Reshaping a nanobody against a CENP-V/GFA protein

The starting design is a nanobody that sits against its target, a CENP-V/GFA domain-containing protein from Gammaproteobacteria, using all three CDR loops and part of its framework. Every structure and binding outcome here is computed, not measured.

Target: MVTGSCICNTIEFEVAGDDFEVVQCHCSKCRRITGSTADAMIVVPRNTLTWIKGLESISTYKSENGGGRSFCGNCGGPLPNEDGDVYWVPAGILNGDYKATVKAHIYVGSKLPWEEIGGSAPQYEENVT

Starting binder: QVQLQESGGGLVQAGGSLRLTCALSERKLDNYYLGWFRQPPGKEREFVASLRTSSGSTHYTDSVKGRFTISRDNAENTLYLQMNSLKTEDTAVYYCAALDLPLRISISVKLYWGQGTQVTVSS

In silico complex, binder last:
């Protein structure tokens, strides 16, 4: 099990697994919602994620097109967001020793012009082809 | 669309062994999460074991670690759960599941389930 939390620790969760695949999305929406160069995300089955505490303090933003984000209502920290049968987990909030591989960068056509993407993972202008 | 069909459930005495089988319709499993879940009587479906096809990495819930083994046969396109040293607490409907981990499509990611197979462990 791998644990995660917001920075204020009001909300804690755990995920079954110790080896994850990360996708980094560089689209403008992902940049705006994170306030960063990209959103680094891990997808997990809903039944592998358990909320340990603070579930009632989660705030959720949903766009008109069904996309969304969950965050701590106290500190604003990003949290796993439920999307049907899965959670999209912000990769940066997982604790401890776990293995992760960046599998792709998507929407690099929309990346900030001053960012240089490191590593050897495939880069896609829009979606993965 | 991935279709999954479990088999191999049944009645077994505590301490016994049972091997569950899950037939998968999708033959290209390059980047899949494959898993076994179970639903004990009166409880919600819970995680048992998983296998990532890209790395071969496996993970087990603590209560089955050392007793259960997840594996797959690429030639037969089949996922297995070998269950040893069974306990009455292992009584549940067992489901196999598959998640296509698509890195190339921004459509909704979907978790596919089988129909379930009953495992009953008597004392």
């Amino acid at each position: 099990m791998v644990t995660g939390s917001c920075i204020c620790n009001t909300i804690e969760f755990e995920v079954a697994g110790d080896d994850f695949e990360v996708v980094q999305c560089h689209c403008s929406k992902c940049r705006r919602i994170t306030g960063s160069t990209a959103d680094a995300m891990i997808v997990v089955p809903r039944n592998t994620l358990t909320w340990i505490k603070g579930l009632e303090s989660i705030s959720t933003y949903k766009s008109e097109n069904g996309g969304g984000r969950s965050f701590c209502g106290n500190c604003g920290g990003p949290l796993p967001n439920e999307d049907g049968d899965v959670y999209w987990v912000p990769a940066g909030i997982l604790n401890g020793d776990y293995k992760a591989t960046v599998k792709a960068h998507i929407y690099v056509g929309s990346k900030l012009p001053w960012e240089e993407i490191g590593g050897s993972a495939p880069q896609y202008e829009e979606n993965v082809t | 669309q991935v279709q999954l069909q479990e088999s191999g459930g049944g009645l077994v005495q505590a301490g016994g062994s049972l091997r569950l089988t899950c037939a998968l319709s999708e033959r290209k499993l390059d980047n899949y999460y494959l898993g076994w879940f179970r639903q004990p009587p009166g409880k919600e479906r819970e995680f048992v074991a998983s296998l990532r096809t890209s790395s071969g990495s496996t993970h087990y819930t603590d209560s089955v670690k050392g007793r259960f083994t997840i594996s797959r046969d690429n030639a037969e396109n089949t996922l297995y759960l070998q269950m040893n040293s069974l306990k009455t607490e292992d009584t549940a409907v067992y489901y196999c599941a598959a998640l296509d981990l698509p890195l190339r499509i921004s459509i909704s990611v979907k978790l596919y389930w089988g129909q379930g197979t009953q495992v009953t462990v008597s004392s």

Numbering runs sequentially along each chain, not by an antibody scheme. The binder's CDR2 hydrogen-bonds to target Gly17, Asp19 and Glu21. CDR1 rests on target Pro45, while CDR3 covers Val86 and Trp88 and reaches Asn127. Each mutant is made from, and compared with, the best design so far: the incumbent. Mutations are always in the binder.

Q: Does changing arginine 52 to serine and arginine 104 to leucine strengthen the binder's hold?

A: No, predicted binding gets much weaker. Arg52 hydrogen-bonds to the backbone of target Asp19, and the backbone of Arg104 to target Asn127. The mutant cannot be placed reliably, so the cause is unclear.

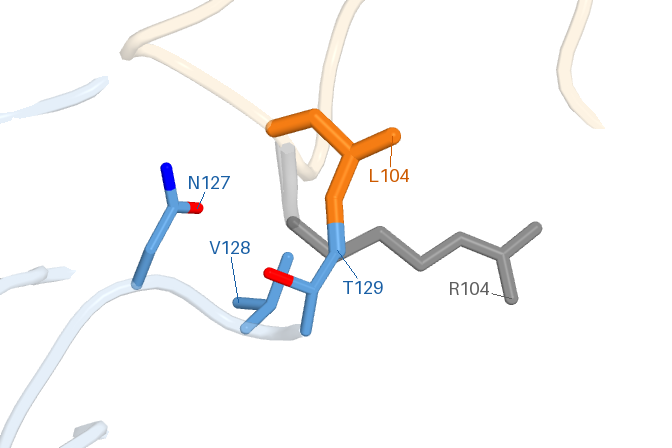
Arginine 104 to leucine, with the old side chain gray, the new one orange, and target Asn127, Val128 and Thr129 blue. These views use one predicted model apiece and draw its polar contacts as dashes; only those that persist from model to model count as bonds in the text.

Q: With tyrosine 33 to asparagine and serine 57 to leucine, is binding tightened or loosened?

A: Greatly loosened, by the look of the prediction. No dependable pose emerges. Asparagine lacks the ring that rests on target Pro45, and leucine lacks the hydroxyl that bonds to target Asp19. Either loss could matter.

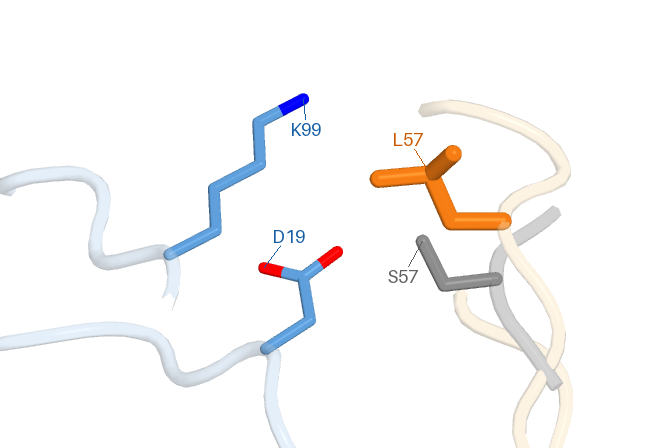
Serine 57 to leucine, with target Asp19 and Lys99.

Q: Suppose serine 57 goes to asparagine and histidine 59 to aspartate. What happens to binding?

A: Little change is predicted. Asn57 keeps the hydrogen bond to target Asp19. Asp59 still touches target Gly17 but loses histidine's bond to it and sits near the like-charged Asp18, apparently at little net cost.

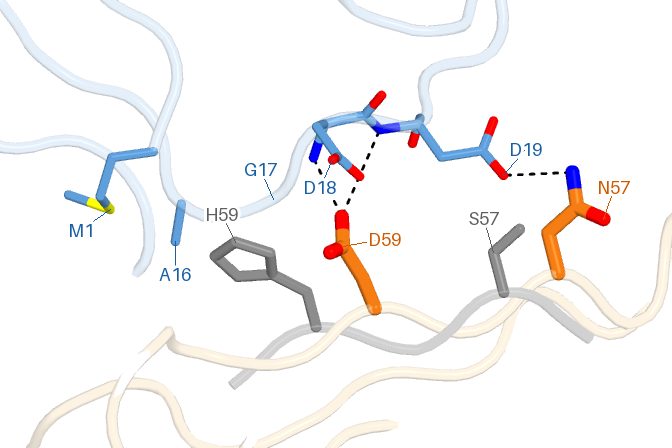
Histidine 59 to aspartate and serine 57 to asparagine, with target Ala16 through Asp19.

Q: Do tyrosine 33 to arginine and serine 106 to glycine strengthen binding?

A: No, computed binding is far weaker, and the pose is uncertain. Removing the ring from target Pro45, or serine's hydrogen bond to target Asn127, may be responsible.

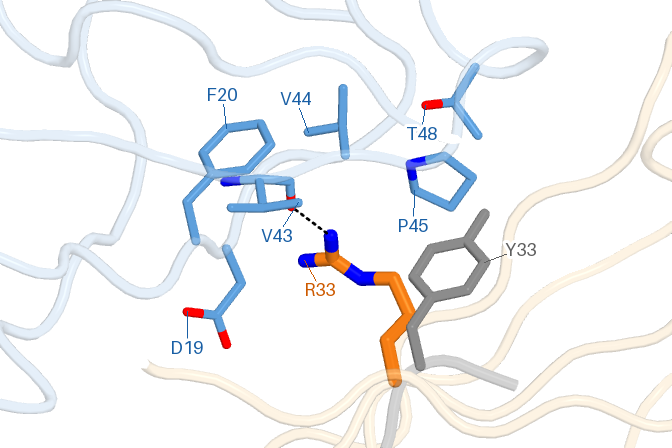
Tyrosine 33 to arginine, with target Asp19, Val43 and Pro45.

Q: With serine 57 to leucine and valine 109 to leucine, does binding tighten or loosen?

A: It is predicted to loosen sharply, leaving no trustworthy placement. Leu57 cannot make serine's bond to target Asp19, and the longer Leu109 may crowd target Val86 and Trp88, where valine nestles.

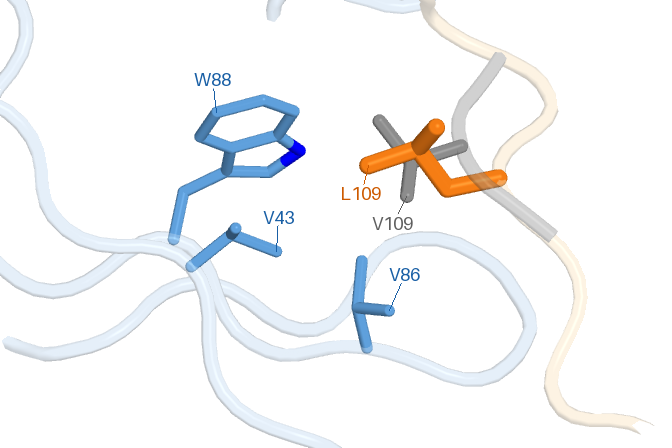
Valine 109 to leucine, with target Val43, Val86 and Trp88.

Q: Suppose arginine 52 goes to proline and valine 109 to threonine. What follows?

A: Modelled binding weakens greatly, with no settled pose. Proline might distort CDR2 beside target Asp19, while threonine would bring a hydroxyl to the greasy surface of target Val86 and Trp88.

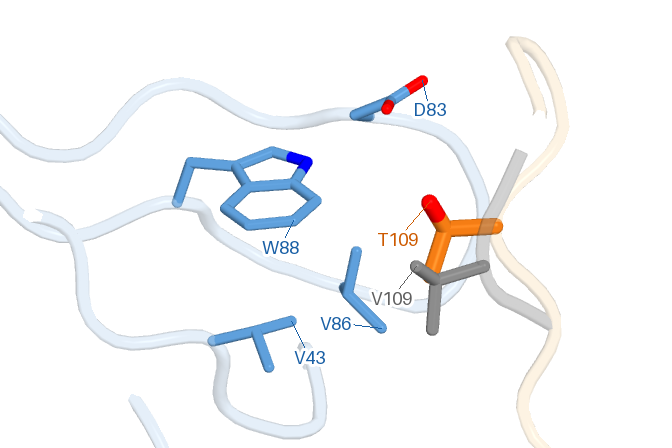
Valine 109 to threonine, with target Val86 and Trp88.

Q: Do asparagine 31 to glutamine, serine 55 to asparagine and leucine 99 to histidine strengthen the hold?

A: No, the predicted hold is much weaker and its geometry unreliable. Asn31 only grazes target Glu21, so likelier causes are disturbing Ser55's hydrogen bond to target Asp19 or putting polar histidine against target Pro45 and Val86.

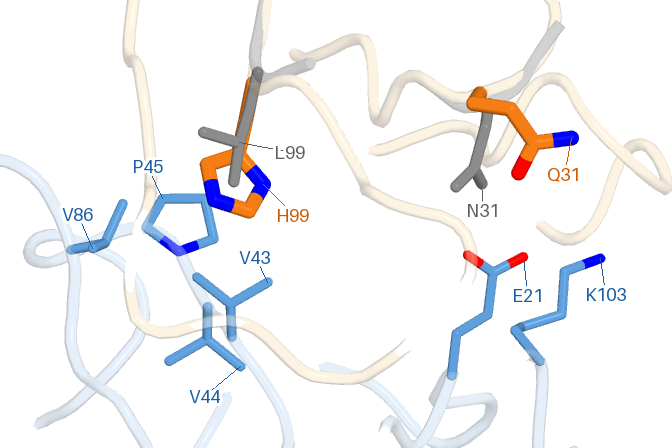
Leucine 99 to histidine and asparagine 31 to glutamine, laid onto the earlier pose, with target Glu21, Pro45 and Val86.

Q: With arginine 52 to aspartate, valine 109 to tryptophan and leucine 111 to tryptophan, is binding tighter or looser?

A: Far looser in the prediction, with no clear pose. Aspartate may repel target Asp19, and the tryptophans may overfill the space where valine meets target Val86 and Trp88 and leucine meets Pro45 and Asp85.

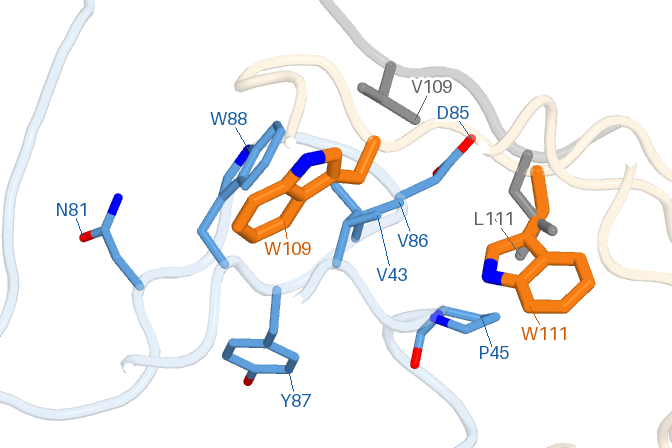
Valine 109 and leucine 111 to tryptophan, laid onto the earlier pose, with target Pro45, Asp85, Val86 and Trp88.

Q: Suppose asparagine 31 goes to aspartate and arginine 52 to isoleucine. How does binding respond?

A: It is predicted to improve greatly, and this mutant becomes the incumbent. The local contacts do not explain why: Ile52 gives up the bond to target Asp19, merely brushing it and Glu21, while Asp31 sits near Glu21's like charge. Elsewhere, binder Leu101 now meets target Glu21, binder Trp113 bonds to target Asp85, and binder Arg104 releases target Asn127. The gain may come from this wider resettling.

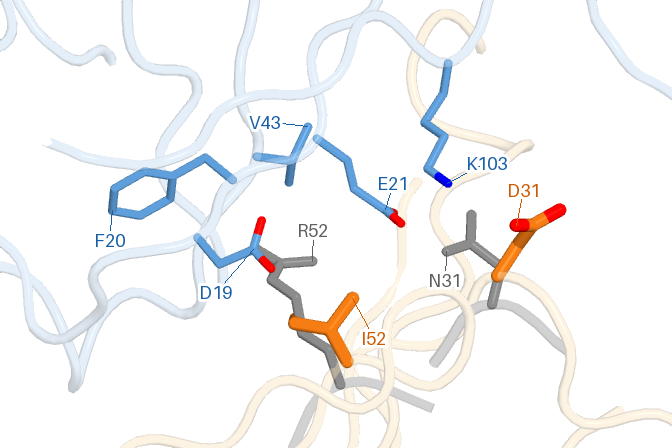
Arginine 52 to isoleucine and asparagine 31 to aspartate, with target Asp19, Glu21 and Lys103.

Q: Do leucine 101 to phenylalanine and isoleucine 105 to tyrosine strengthen binding?

A: No, predicted binding stays roughly where it is. Phe101 trades target Glu21 for Val23, Val43 and Lys103, but Tyr105 loses target Ile106 and finds no lasting partner. The effects may cancel.

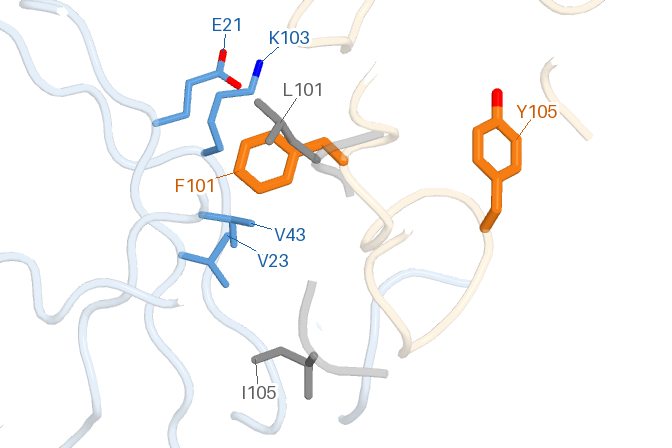
Isoleucine 105 to tyrosine and leucine 101 to phenylalanine, the old binder laid onto the new pose, with target Val23, Val43 and Lys103.

Q: With leucine 101 to asparagine, arginine 104 to alanine and valine 109 to threonine, is binding tightened or loosened?

A: Much loosened, as modelled. Asn101 leaves target Glu21, Thr109 scarcely reaches target Val86 and Trp88, and binder Trp113 loses its bond to target Asp85. Position 104 has no stable partner before or after, so thinner packing at the other sites is a plausible cause.

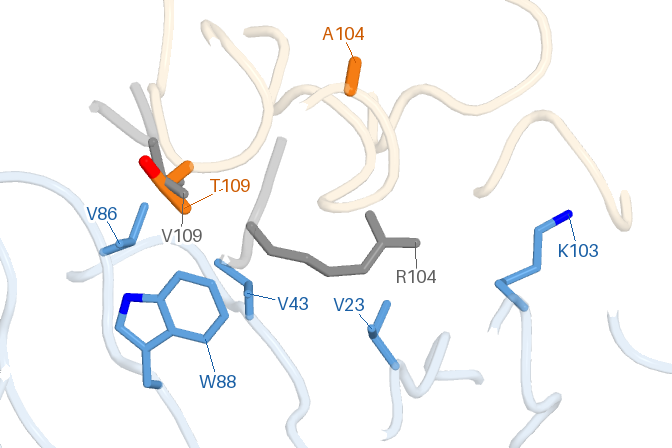
Valine 109 to threonine and arginine 104 to alanine, with target Val23, Val86 and Trp88.

Q: Suppose serine 54 goes to lysine, proline 102 to aspartate and leucine 111 to methionine. What happens?

A: Predicted binding improves, and all three carry forward. Met111 keeps leucine's contacts with target Pro45 and Asp85. Asp102 skims target Lys103 instead of Val128, and Lys54 gives up a bond to target Glu21 to sit near the like-charged Lys103. Compensation may lie elsewhere: although binder Leu101 leaves Glu21, binder Asp31 gains a salt bridge to Lys103, and binder Leu103 settles on target Val23 and Val43.

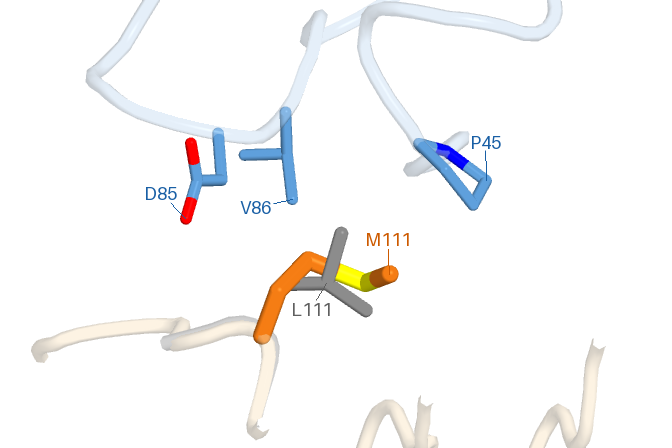
Leucine 111 to methionine, with target Pro45, Asp85 and Val86.

Q: Do tyrosine 33 to isoleucine and isoleucine 105 to threonine strengthen the hold?

A: No, it is expected to be far weaker, with no credible pose. Ile105 only brushes target Asn127 and Val128, so suspicion falls on losing the aromatic ring against target Pro45.

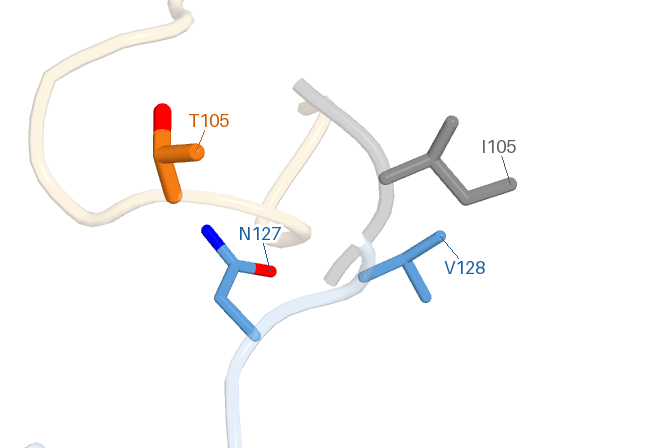
Isoleucine 105 to threonine, laid onto the earlier pose, with target Asn127 and Val128.

Q: With histidine 59 to methionine and arginine 104 to histidine, does binding tighten or loosen?

A: Computed binding loosens greatly. Met59 lies against target Gly17 and Asp18 without histidine's hydrogen bond. The incumbent's Arg104 touches target Ala104 and bonds to Tyr124 and Val128, whereas His104 merely rests on Val128. Binder Asp31 also loses its salt bridge, suggesting the disruption spreads.

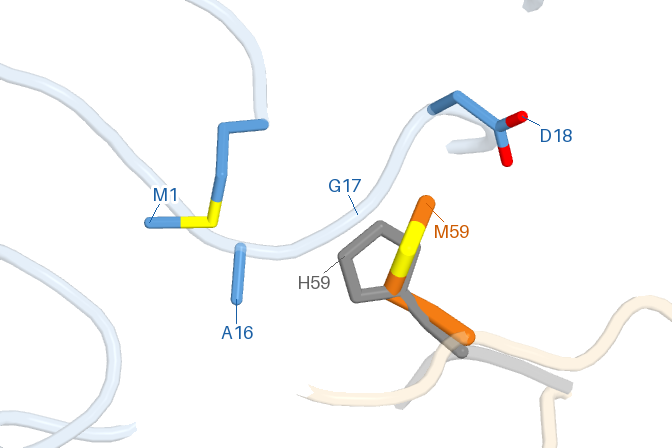
Histidine 59 to methionine, with target Ala16, Gly17 and Asp18.

Q: Suppose serine 57 goes to tyrosine and leucine 99 to valine. What becomes of binding?

A: It is predicted to fall steeply, and the placement is doubtful. Tyrosine may be too bulky beside target Asp19, and valine too short to cover target Val43, Pro45 and Val86.

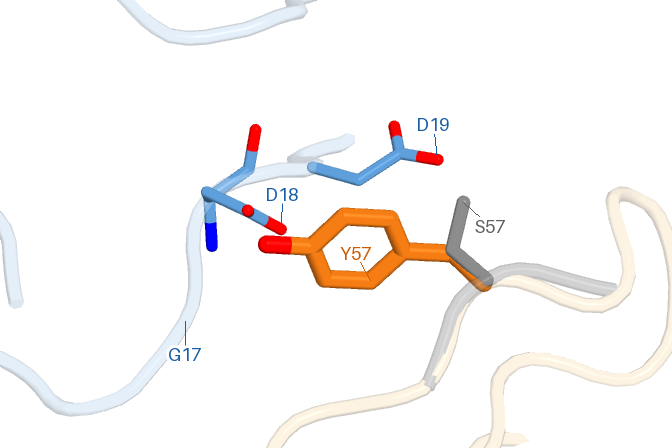
Serine 57 to tyrosine, laid onto the earlier pose, with target Gly17, Asp18 and Asp19.

Q: Do serine 55 to aspartate and arginine 104 to tyrosine strengthen binding?

A: No, modelled binding is much weaker, without a reliable pose. Asp55 would face target Asp19 with a like charge in place of a hydrogen bond, and tyrosine may not reproduce arginine's fit against target Tyr124.

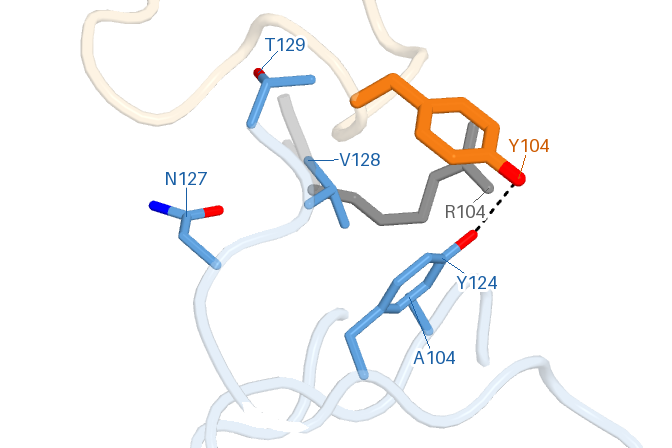
Arginine 104 to tyrosine, with target Ala104, Tyr124 and Val128.

Q: With aspartate 31 to glycine and serine 57 to aspartate, is binding tighter or looser?

A: Far looser, by prediction, and the pose is unresolved. Glycine cannot keep the salt bridge to target Lys103, and Asp57 probably repels target Asp19, serine's partner.

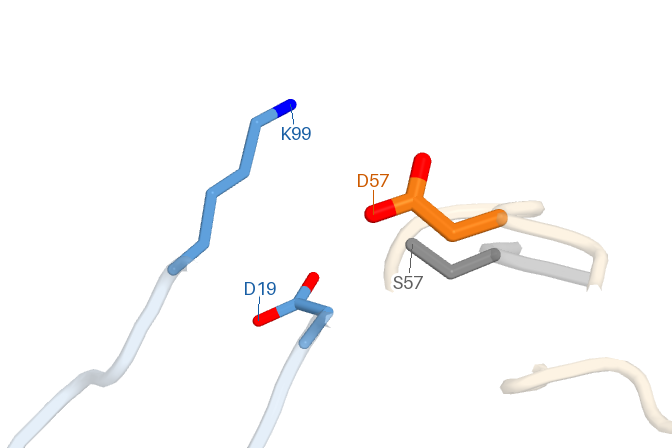
Serine 57 to aspartate, with target Asp19 and Lys99.

Q: Suppose tyrosine 33 goes to tryptophan and arginine 104 to methionine. What happens to binding?

A: It is predicted to improve, giving a new incumbent. Trp33 keeps a ring on target Pro45. Met104 leaves arginine's site for target Glu21, Val23, Ile42, Val43 and Trp88, a mostly hydrophobic patch that plausibly suits its flexible, nonpolar chain. Binder Leu103 vacates that patch, binder Asp102 gains a salt bridge to target Lys103, and binder Ile105 meets target Lys103 and Ala104. Neither mutation can be credited alone.

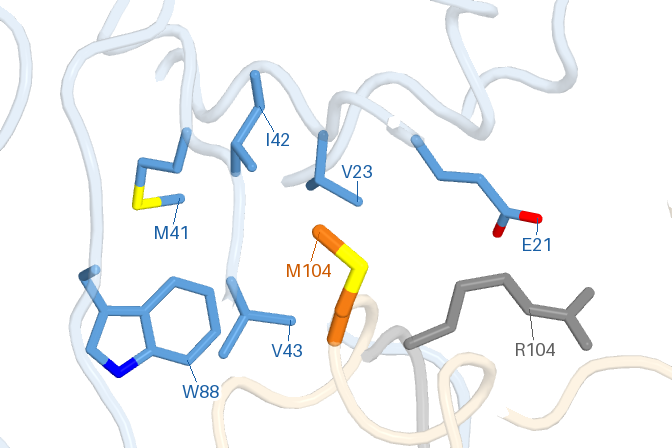
Arginine 104 to methionine, the old binder laid onto the new pose, with target Val23, Ile42, Val43 and Trp88.

This mutant is the best design overall, with a confidently modelled interface and far better predicted binding than the start. It carries Asp31, Trp33, Ile52, Lys54, Asp102, Met104 and Met111.

Final binder: QVQLQESGGGLVQAGGSLRLTCALSERKLDDYWLGWFRQPPGKEREFVASLITKSGSTHYTDSVKGRFTISRDNAENTLYLQMNSLKTEDTAVYYCAALDLDLMISISVKMYWGQGTQVTVSS

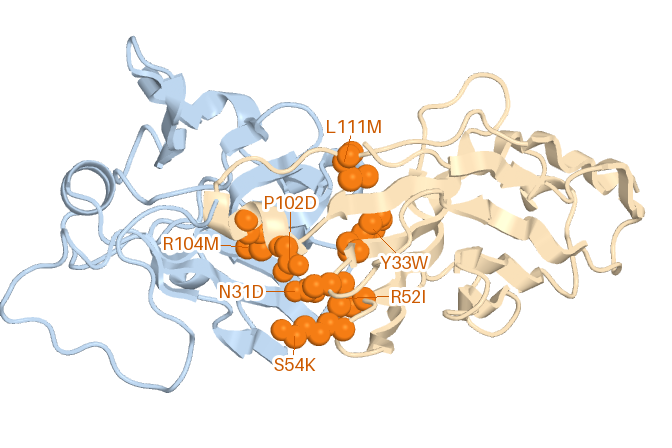
The final complex, with the target pale blue, the binder pale orange and side chains that differ from the start as orange spheres.

Because the mutations come in groups, each position's preference is an inference. The predictions favor a hydrophobic centre: an aromatic ring at binder position 33 on target Pro45, leucine at 99 and valine at 109 around target Val86, and methionine at 104 against target Val23, Val43 and Trp88. Binder position 111 accepts leucine or methionine, and isoleucine is the only replacement at 52 found in an improved mutant.

Around that centre, they favor small, neutral hydrogen-bond donors at binder positions 55 and 57 for target Asp19, and acidic side chains at 31 and 102 for target Lys103. They argue against acidic or large hydrophobic groups facing Asp19, removing the ring at binder position 33, and making 109 bulkier or more polar.